The binder covers a patch of strands and connecting loops on an OX-2 membrane glycoprotein-like protein from salmonid fish, where leucine and aromatic side chains lie among polar and positively charged ones. Every structure here, and every gain, loss or lack of change in affinity, is computed rather than measured.

Target sequence: MVRVKSYLTLLLLFLPEGLSQLVRTQQVVTATLGEDAHFSCRLMKPKNVLQVTWQKVTPGATENVATYNKRFGPVVNPPFQRKVEFEDEGLQNYSIVIRGVSRGDESCYKCLFNAYPEGAISGRTCLQINGKI

Starting binder: PPPAFPPFDLKTQRQVERALERLRNDPERDVRIEEDPLPDGRLVYFVQDRYGNRAVLWSPEPDDQ

Co-folded model of the target and the binder:
Amino acid sequence: MVRVKSYLTLLLLFLPEGLSQLVRTQQVVTATLGEDAHFSCRLMKPKNVLQVTWQKVTPGATENVATYNKRFGPVVNPPFQRKVEFEDEGLQNYSIVIRGVSRGDESCYKCLFNAYPEGAISGRTCLQINGKI
Amino acid sequence: PPPAFPPFDLKTQRQVERALERLRNDPERDVRIEEDPLPDGRLVYFVQDRYGNRAVLWSPEPDDQ
């Protein structure tokens, strides 16, 4: 009994259980100009996910790139339809590819799970094009 | 084409209903709206306009007045 209580206390102190550990994604994806860039995003706990969105984040703007939801299925938003394809379609695991990257693609991207009842749960991946810091 | 949907600050069912009314009365977007039940008996609304823009609308709290 005492050992079990001690373990639980230590686990709570040293194992964060916040939203930052609910989404596993790459922190950085590196690609050379013209190469394909692969982005993957996984929700680490089962949740009632209603919609998953990849968003492109630039200073002062956020653009929806691709969305998957329970009712309408997958869509790539029109500005991205020539560049972006789905790799894995699911509400717990959601992956896209940016084909033939160009300098305009260099940005941070956010994977957003909209879950009941928690609301938004997200992770961030930044694309770096080779030879640029 | 119009931009993506703005963020909705939806805390009550009344706010969800007002947002849906505005979307239904937007002929440029020509939205499709489908509904599903949530585990607590409330509805979630999946919205898609004719440009592929999407929103999911539900209130995180019951409308207790």

Each step makes replacements in the binder and is compared with the parent sequence, the best design up to that point.

Step 1. Binder E34, in the first strand, forms a salt bridge with target R71 and rests against target F72, while loop residue P39 lies on target Y116. What does E34R/P39N do?

Prediction: Affinity decreases sharply, and no reliable complex emerges. Arginine would put like charges together at target R71, a plausible cause, although P39N may contribute.

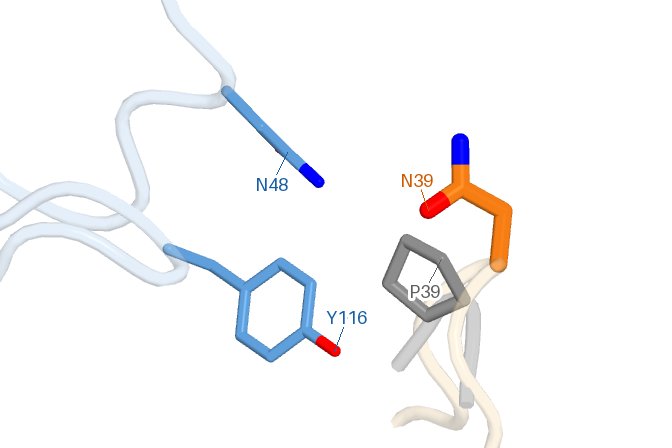
P39N near target N48 and Y116, overlaid on the parent's pose, with the old side chain gray, the new one orange and target residues blue. Dashes in these pictures mark polar contacts in a single prediction; the discussion ignores those that don't recur across predictions.

Step 2. Binder L38, in the first strand, touches target L50 and Y116. How does L38I fare?

Prediction: It is tolerated, with affinity about unchanged, and is not kept. Isoleucine loses target L50 but retains Y116, so its similar hydrophobic bulk seems sufficient.

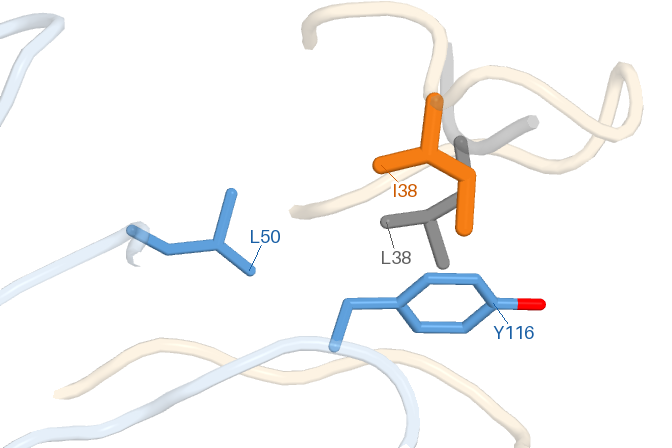
L38I with target L50 and Y116.

Step 3. Binder A4, in a loop, only grazes target N64, as third-strand N53 does target N77. What follows from A4D/N53D?

Prediction: The pair is severely damaging and leaves no dependable pose. Such faint original contacts do not explain the loss.

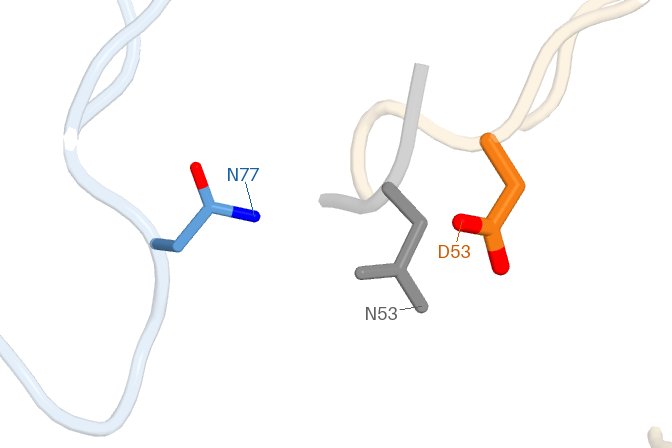
N53D beside target N77, overlaid on the parent's pose.

Step 4. Binder Q48, in the second strand, leans on target F72, and loop residue W58 covers target L50, Y116 and P117. What is the effect of Q48M/W58N?

Prediction: Binding is expected to be far weaker, with the binder's placement uncertain. Asparagine probably cannot match tryptophan's broad nonpolar face, but this step cannot separate the replacements.

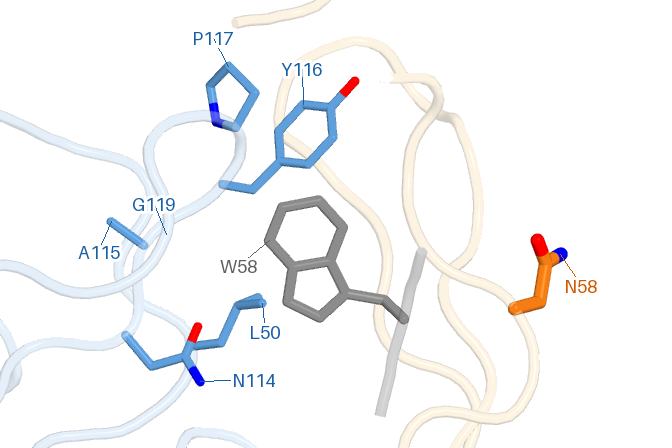
W58N among target L50, Y116 and P117, overlaid on the parent's pose.

Step 5. Binder P7, in a loop, has no lasting contact with the target. Does P7Q matter?

Prediction: Affinity is essentially unchanged, probably because glutamine finds no steady partner either. The parent sequence stays.

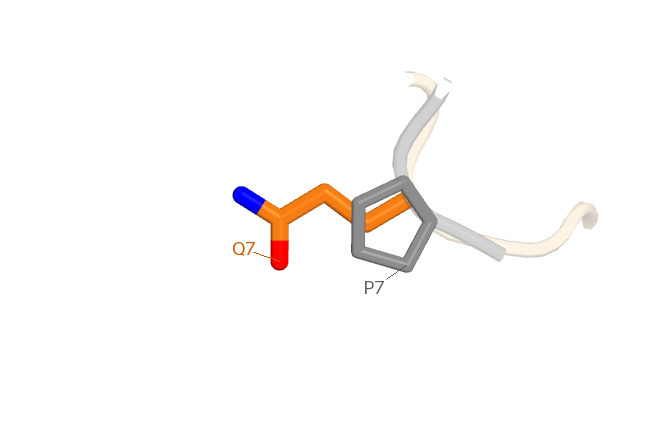
P7Q, with no target residue near enough to draw.

Step 6. Binder E34 pairs with target R71, and second-strand F46 nestles against target L50 and the stretch from N69 to F72. What happens with E34Q/F46M?

Prediction: Affinity falls steeply, and no convincing pose remains. Losing the charge, the ring or both could be responsible.

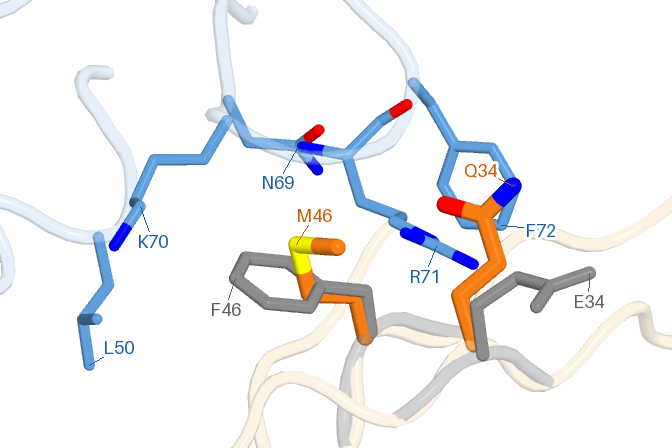
F46M/E34Q with target L50 and N69 to F72, overlaid on the parent's pose.

Step 7. What about F46L alone, at that same site between target L50 and F72?

Prediction: The variant binds far more weakly and cannot be placed reliably. Leucine is hydrophobic too, so the site probably needs the size and flat shape of phenylalanine.

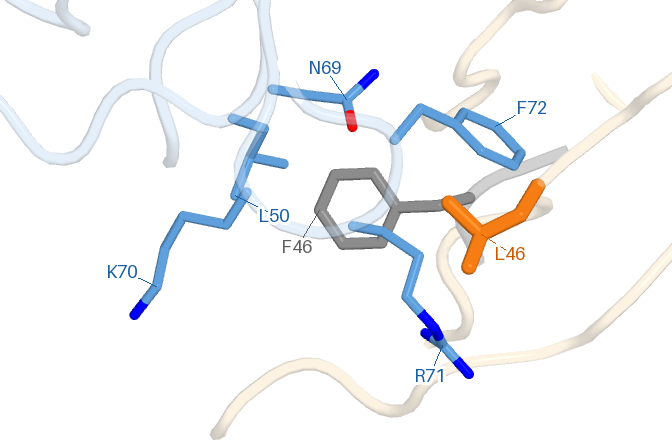
F46L with target L50 and N69 to F72.

Step 8. Binder D36, in the first strand, makes another salt bridge with target R71. How does D36N compare?

Prediction: It is expected to reduce affinity greatly, leaving the pose unresolved. Asparagine keeps nearly the same shape, which points to the negative charge as the important feature.

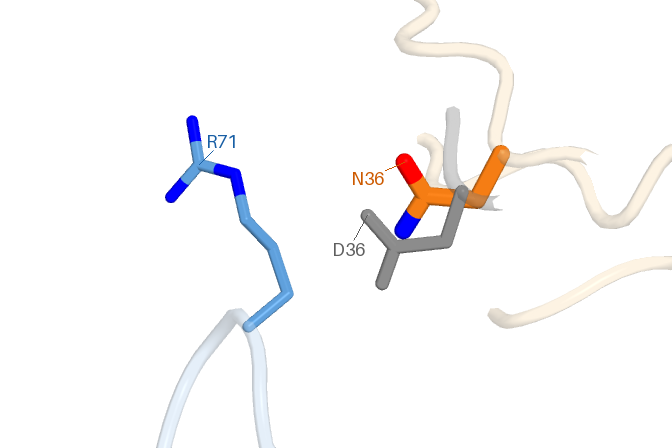
D36N beside target R71.

Step 9. Binder Q48 rests on target F72. What does Q48M do by itself?

Prediction: It is highly damaging, with no trustworthy complex. Methionine might seem suited to an aromatic neighbor, and the contacts do not explain the result. This replacement could account for step 4, leaving the cost of W58N unknown.

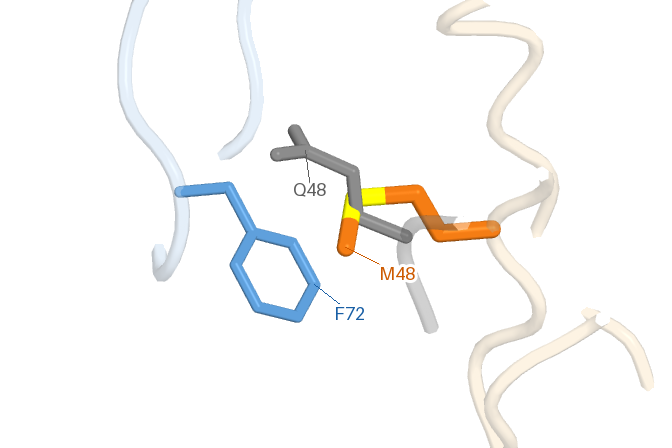
Q48M beside target F72.

Step 10. Binder R54, in the third strand, touches target T67, F72 and V75 and hydrogen-bonds to the backbone of target F72 and G73. What comes of R54K?

Prediction: Affinity decreases. Lysine keeps target F72 and V75 but loses T67 and both hydrogen bonds, suggesting that positive charge cannot substitute for backbone bonding. The pose shifts: binder P7, W58 and P60 gain contacts, while binder R32 and E34 leave target F72 and binder F46 leaves target L50.

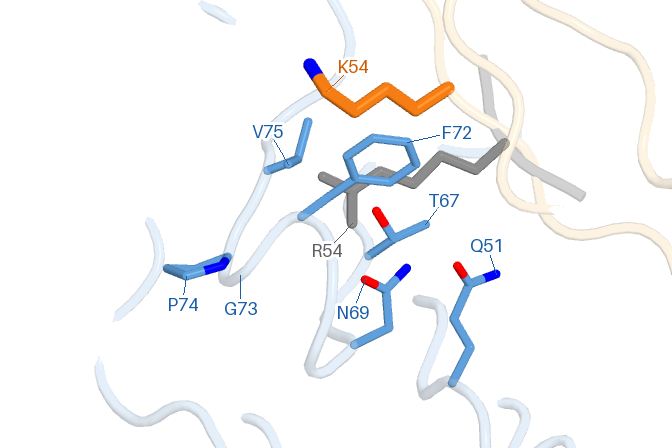
R54K with target T67, F72, G73 and V75.

Step 11. Binder V44, in the second strand, sits against target L50. What is expected of V44L?

Prediction: Much weaker binding, without a settled pose. The longer leucine may crowd the contact, or suit the strand less well than a beta-branched valine.

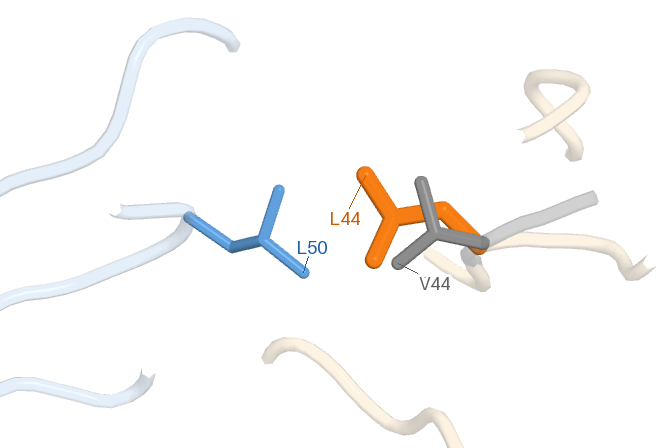
V44L beside target L50.

Step 12. Binder V44 and F46 both touch target L50, and F46 also meets target N69 to F72. How does V44L/F46Y do?

Prediction: Affinity decreases, again with no reliable pose. The drop is smaller than for V44L alone, but there are no contacts to show why, and tyrosine is untested by itself.

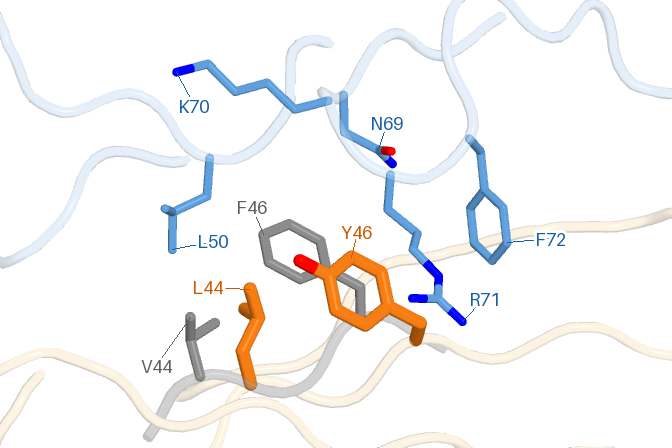
F46Y/V44L with target L50 and N69 to F72.

Step 13. Binder A4 brushes target N64, and first-strand R32 lies against target F72. What does A4D/R32I bring?

Prediction: The pair is tolerated, with no clear change, and is not kept. Aspartate touches and hydrogen-bonds to target N64, while isoleucine maintains the F72 contact, which apparently needs no charge. This makes N53D the likelier cause of the loss in step 3.

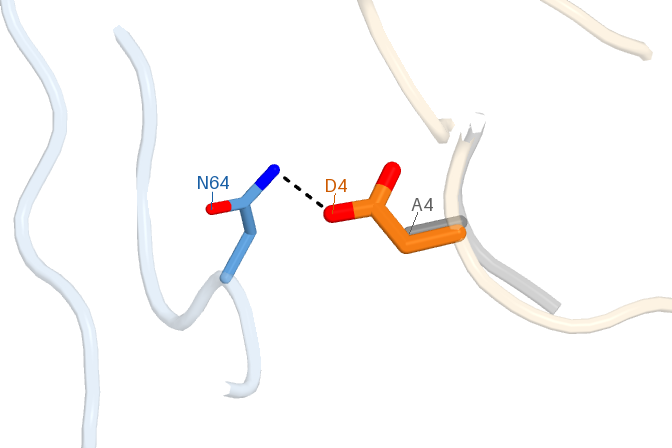
A4D beside target N64.

Step 14. Binder R54 contacts target T67, F72 and V75 and bonds to the backbone of target F72 and G73. What does R54Q change?

Prediction: Affinity increases, and this becomes the parent sequence. Glutamine gives up target F72, touches target T67, N69 and V75, and hydrogen-bonds to the backbone of N69 and G73. New hydrogen bonds also join the binder's A55 backbone to target N69 and binder W58 to target N114. The shorter amide, both donor and acceptor, probably lets the strand settle closer while supplying the bonds that lysine lacks.

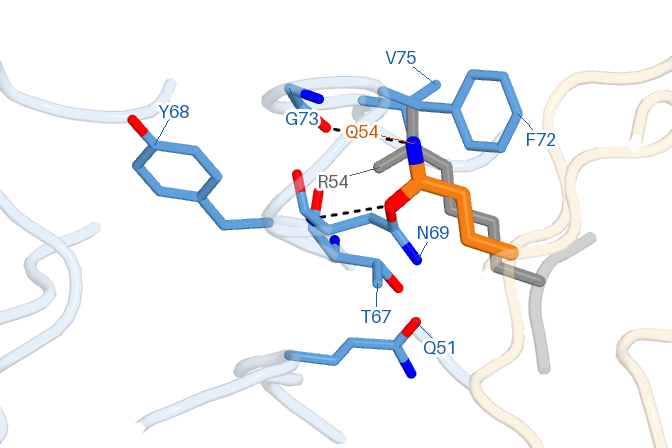
R54Q with target T67, N69, G73 and V75.

Step 15. Binder A4 now rests on target N64, and second-strand R42 skims target Y116. What results from A4P/R42Y?

Prediction: The variant binds more weakly and is set aside. Both new residues keep their predecessors' contacts, but binder D40 no longer rests on target Y116, and binder W58 loses its hydrogen bond to target N114 and its contact with A115. The harm seems indirect and cannot be assigned to either replacement.

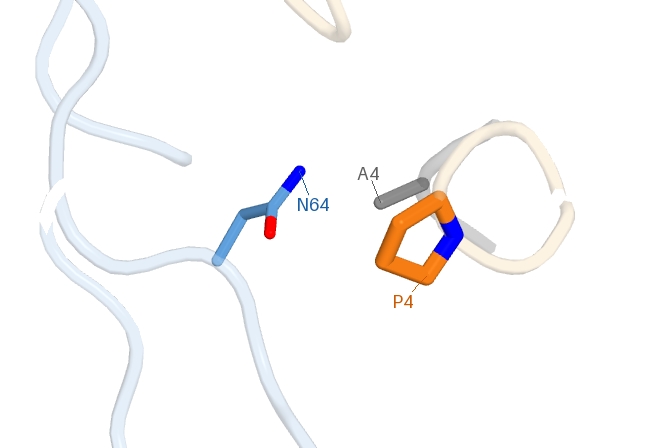
A4P beside target N64.

Step 16. Binder P7 still lacks a steady partner, and binder L38 now touches only target Y116. What does P7Q/L38I do alongside Q54?

Prediction: The pair is expected to enhance affinity and is carried forward. Q7 lies on target L112 and hydrogen-bonds to target N114, while I38 stays on Y116. Binder D36 adds a salt bridge to target K70 but packs less against R71, binder V44 regains target L50, and binder D40 loses target Y116. Each replacement was neutral in the starting design, so the gain may depend on their combination, on Q54, or on both.

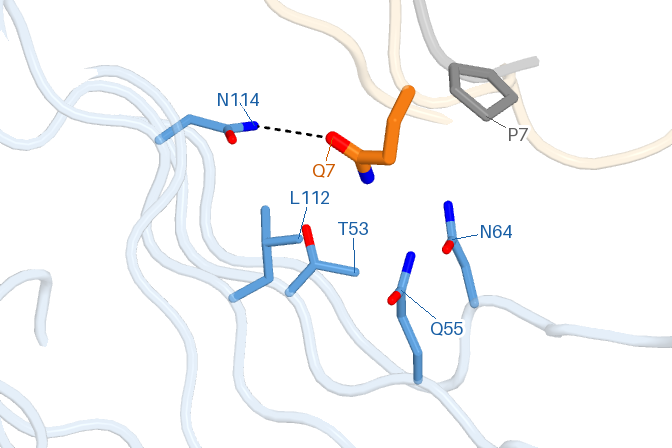
P7Q with target L112 and N114.

Step 17. In the first strand, binder I33 just reaches target F72, and the backbone of binder E35 hydrogen-bonds to target R71. How does I33L/E35L turn out?

Prediction: It reduces affinity and is dropped. L35 keeps the backbone bond, but L33 has no steady contact. Binder D40 recovers its hydrogen bond to target Y116, while binder D36, P39 and F46 lose target K70, Y116 and N69, respectively. Removing an acid near a basic loop, or a beta-branched residue from the strand, may be the cause.

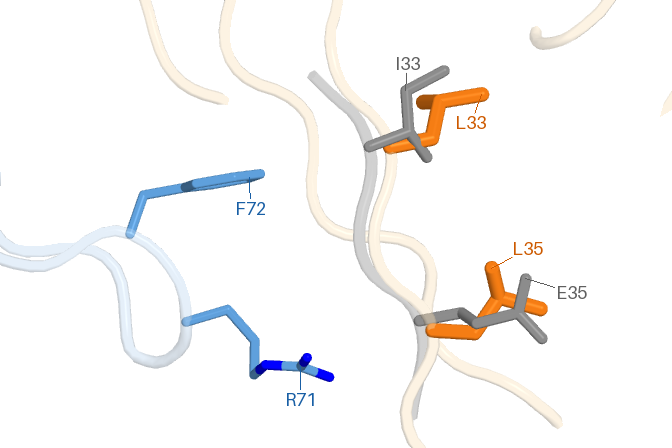
I33L/E35L with target R71 and F72.

The best design comes from step 16 and carries P7Q/L38I/R54Q. It is predicted to bind far more tightly than the starting binder, with a confidently modelled interface.

Final binder: PPPAFPQFDLKTQRQVERALERLRNDPERDVRIEEDPIPDGRLVYFVQDRYGNQAVLWSPEPDDQ

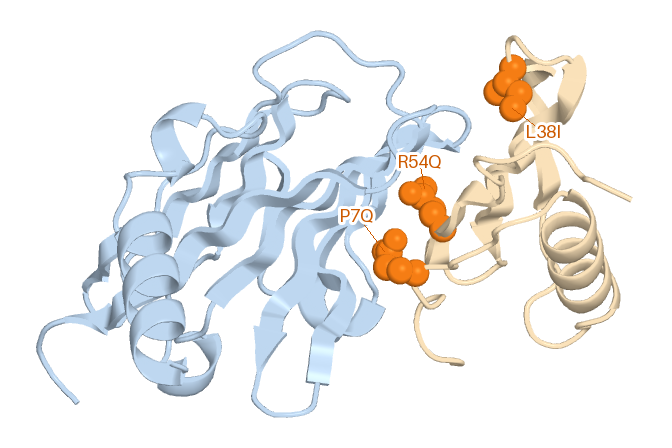
The final complex, with the target pale blue, the binder pale orange and the replaced side chains as orange spheres.

The predictions favor acids facing target K70 and R71, most clearly binder D36 and probably E34. At the neighboring nonpolar surface around target L50 and F72, they favor phenylalanine at binder position 46, valine at 44 and glutamine at 48. Binder position 54 does best with glutamine, bonding to the backbone of target N69 and G73. Around target Y116, the best design uses I38, P39 and the broad ring of W58, although the last two were never replaced alone. Binder Q7 extends the interface to target L112 and N114, with a predicted benefit seen only alongside I38 and Q54.

The predictions argue against neutralizing binder D36, leucine at 44 or 46, methionine at 48 and lysine at 54. Less certainly, they disfavor a positive charge at binder position 34 and an acid at 53. Positions 4, 32 and 38 appear to allow some variation, but across the center of this interface even conservative replacements can be costly in the models.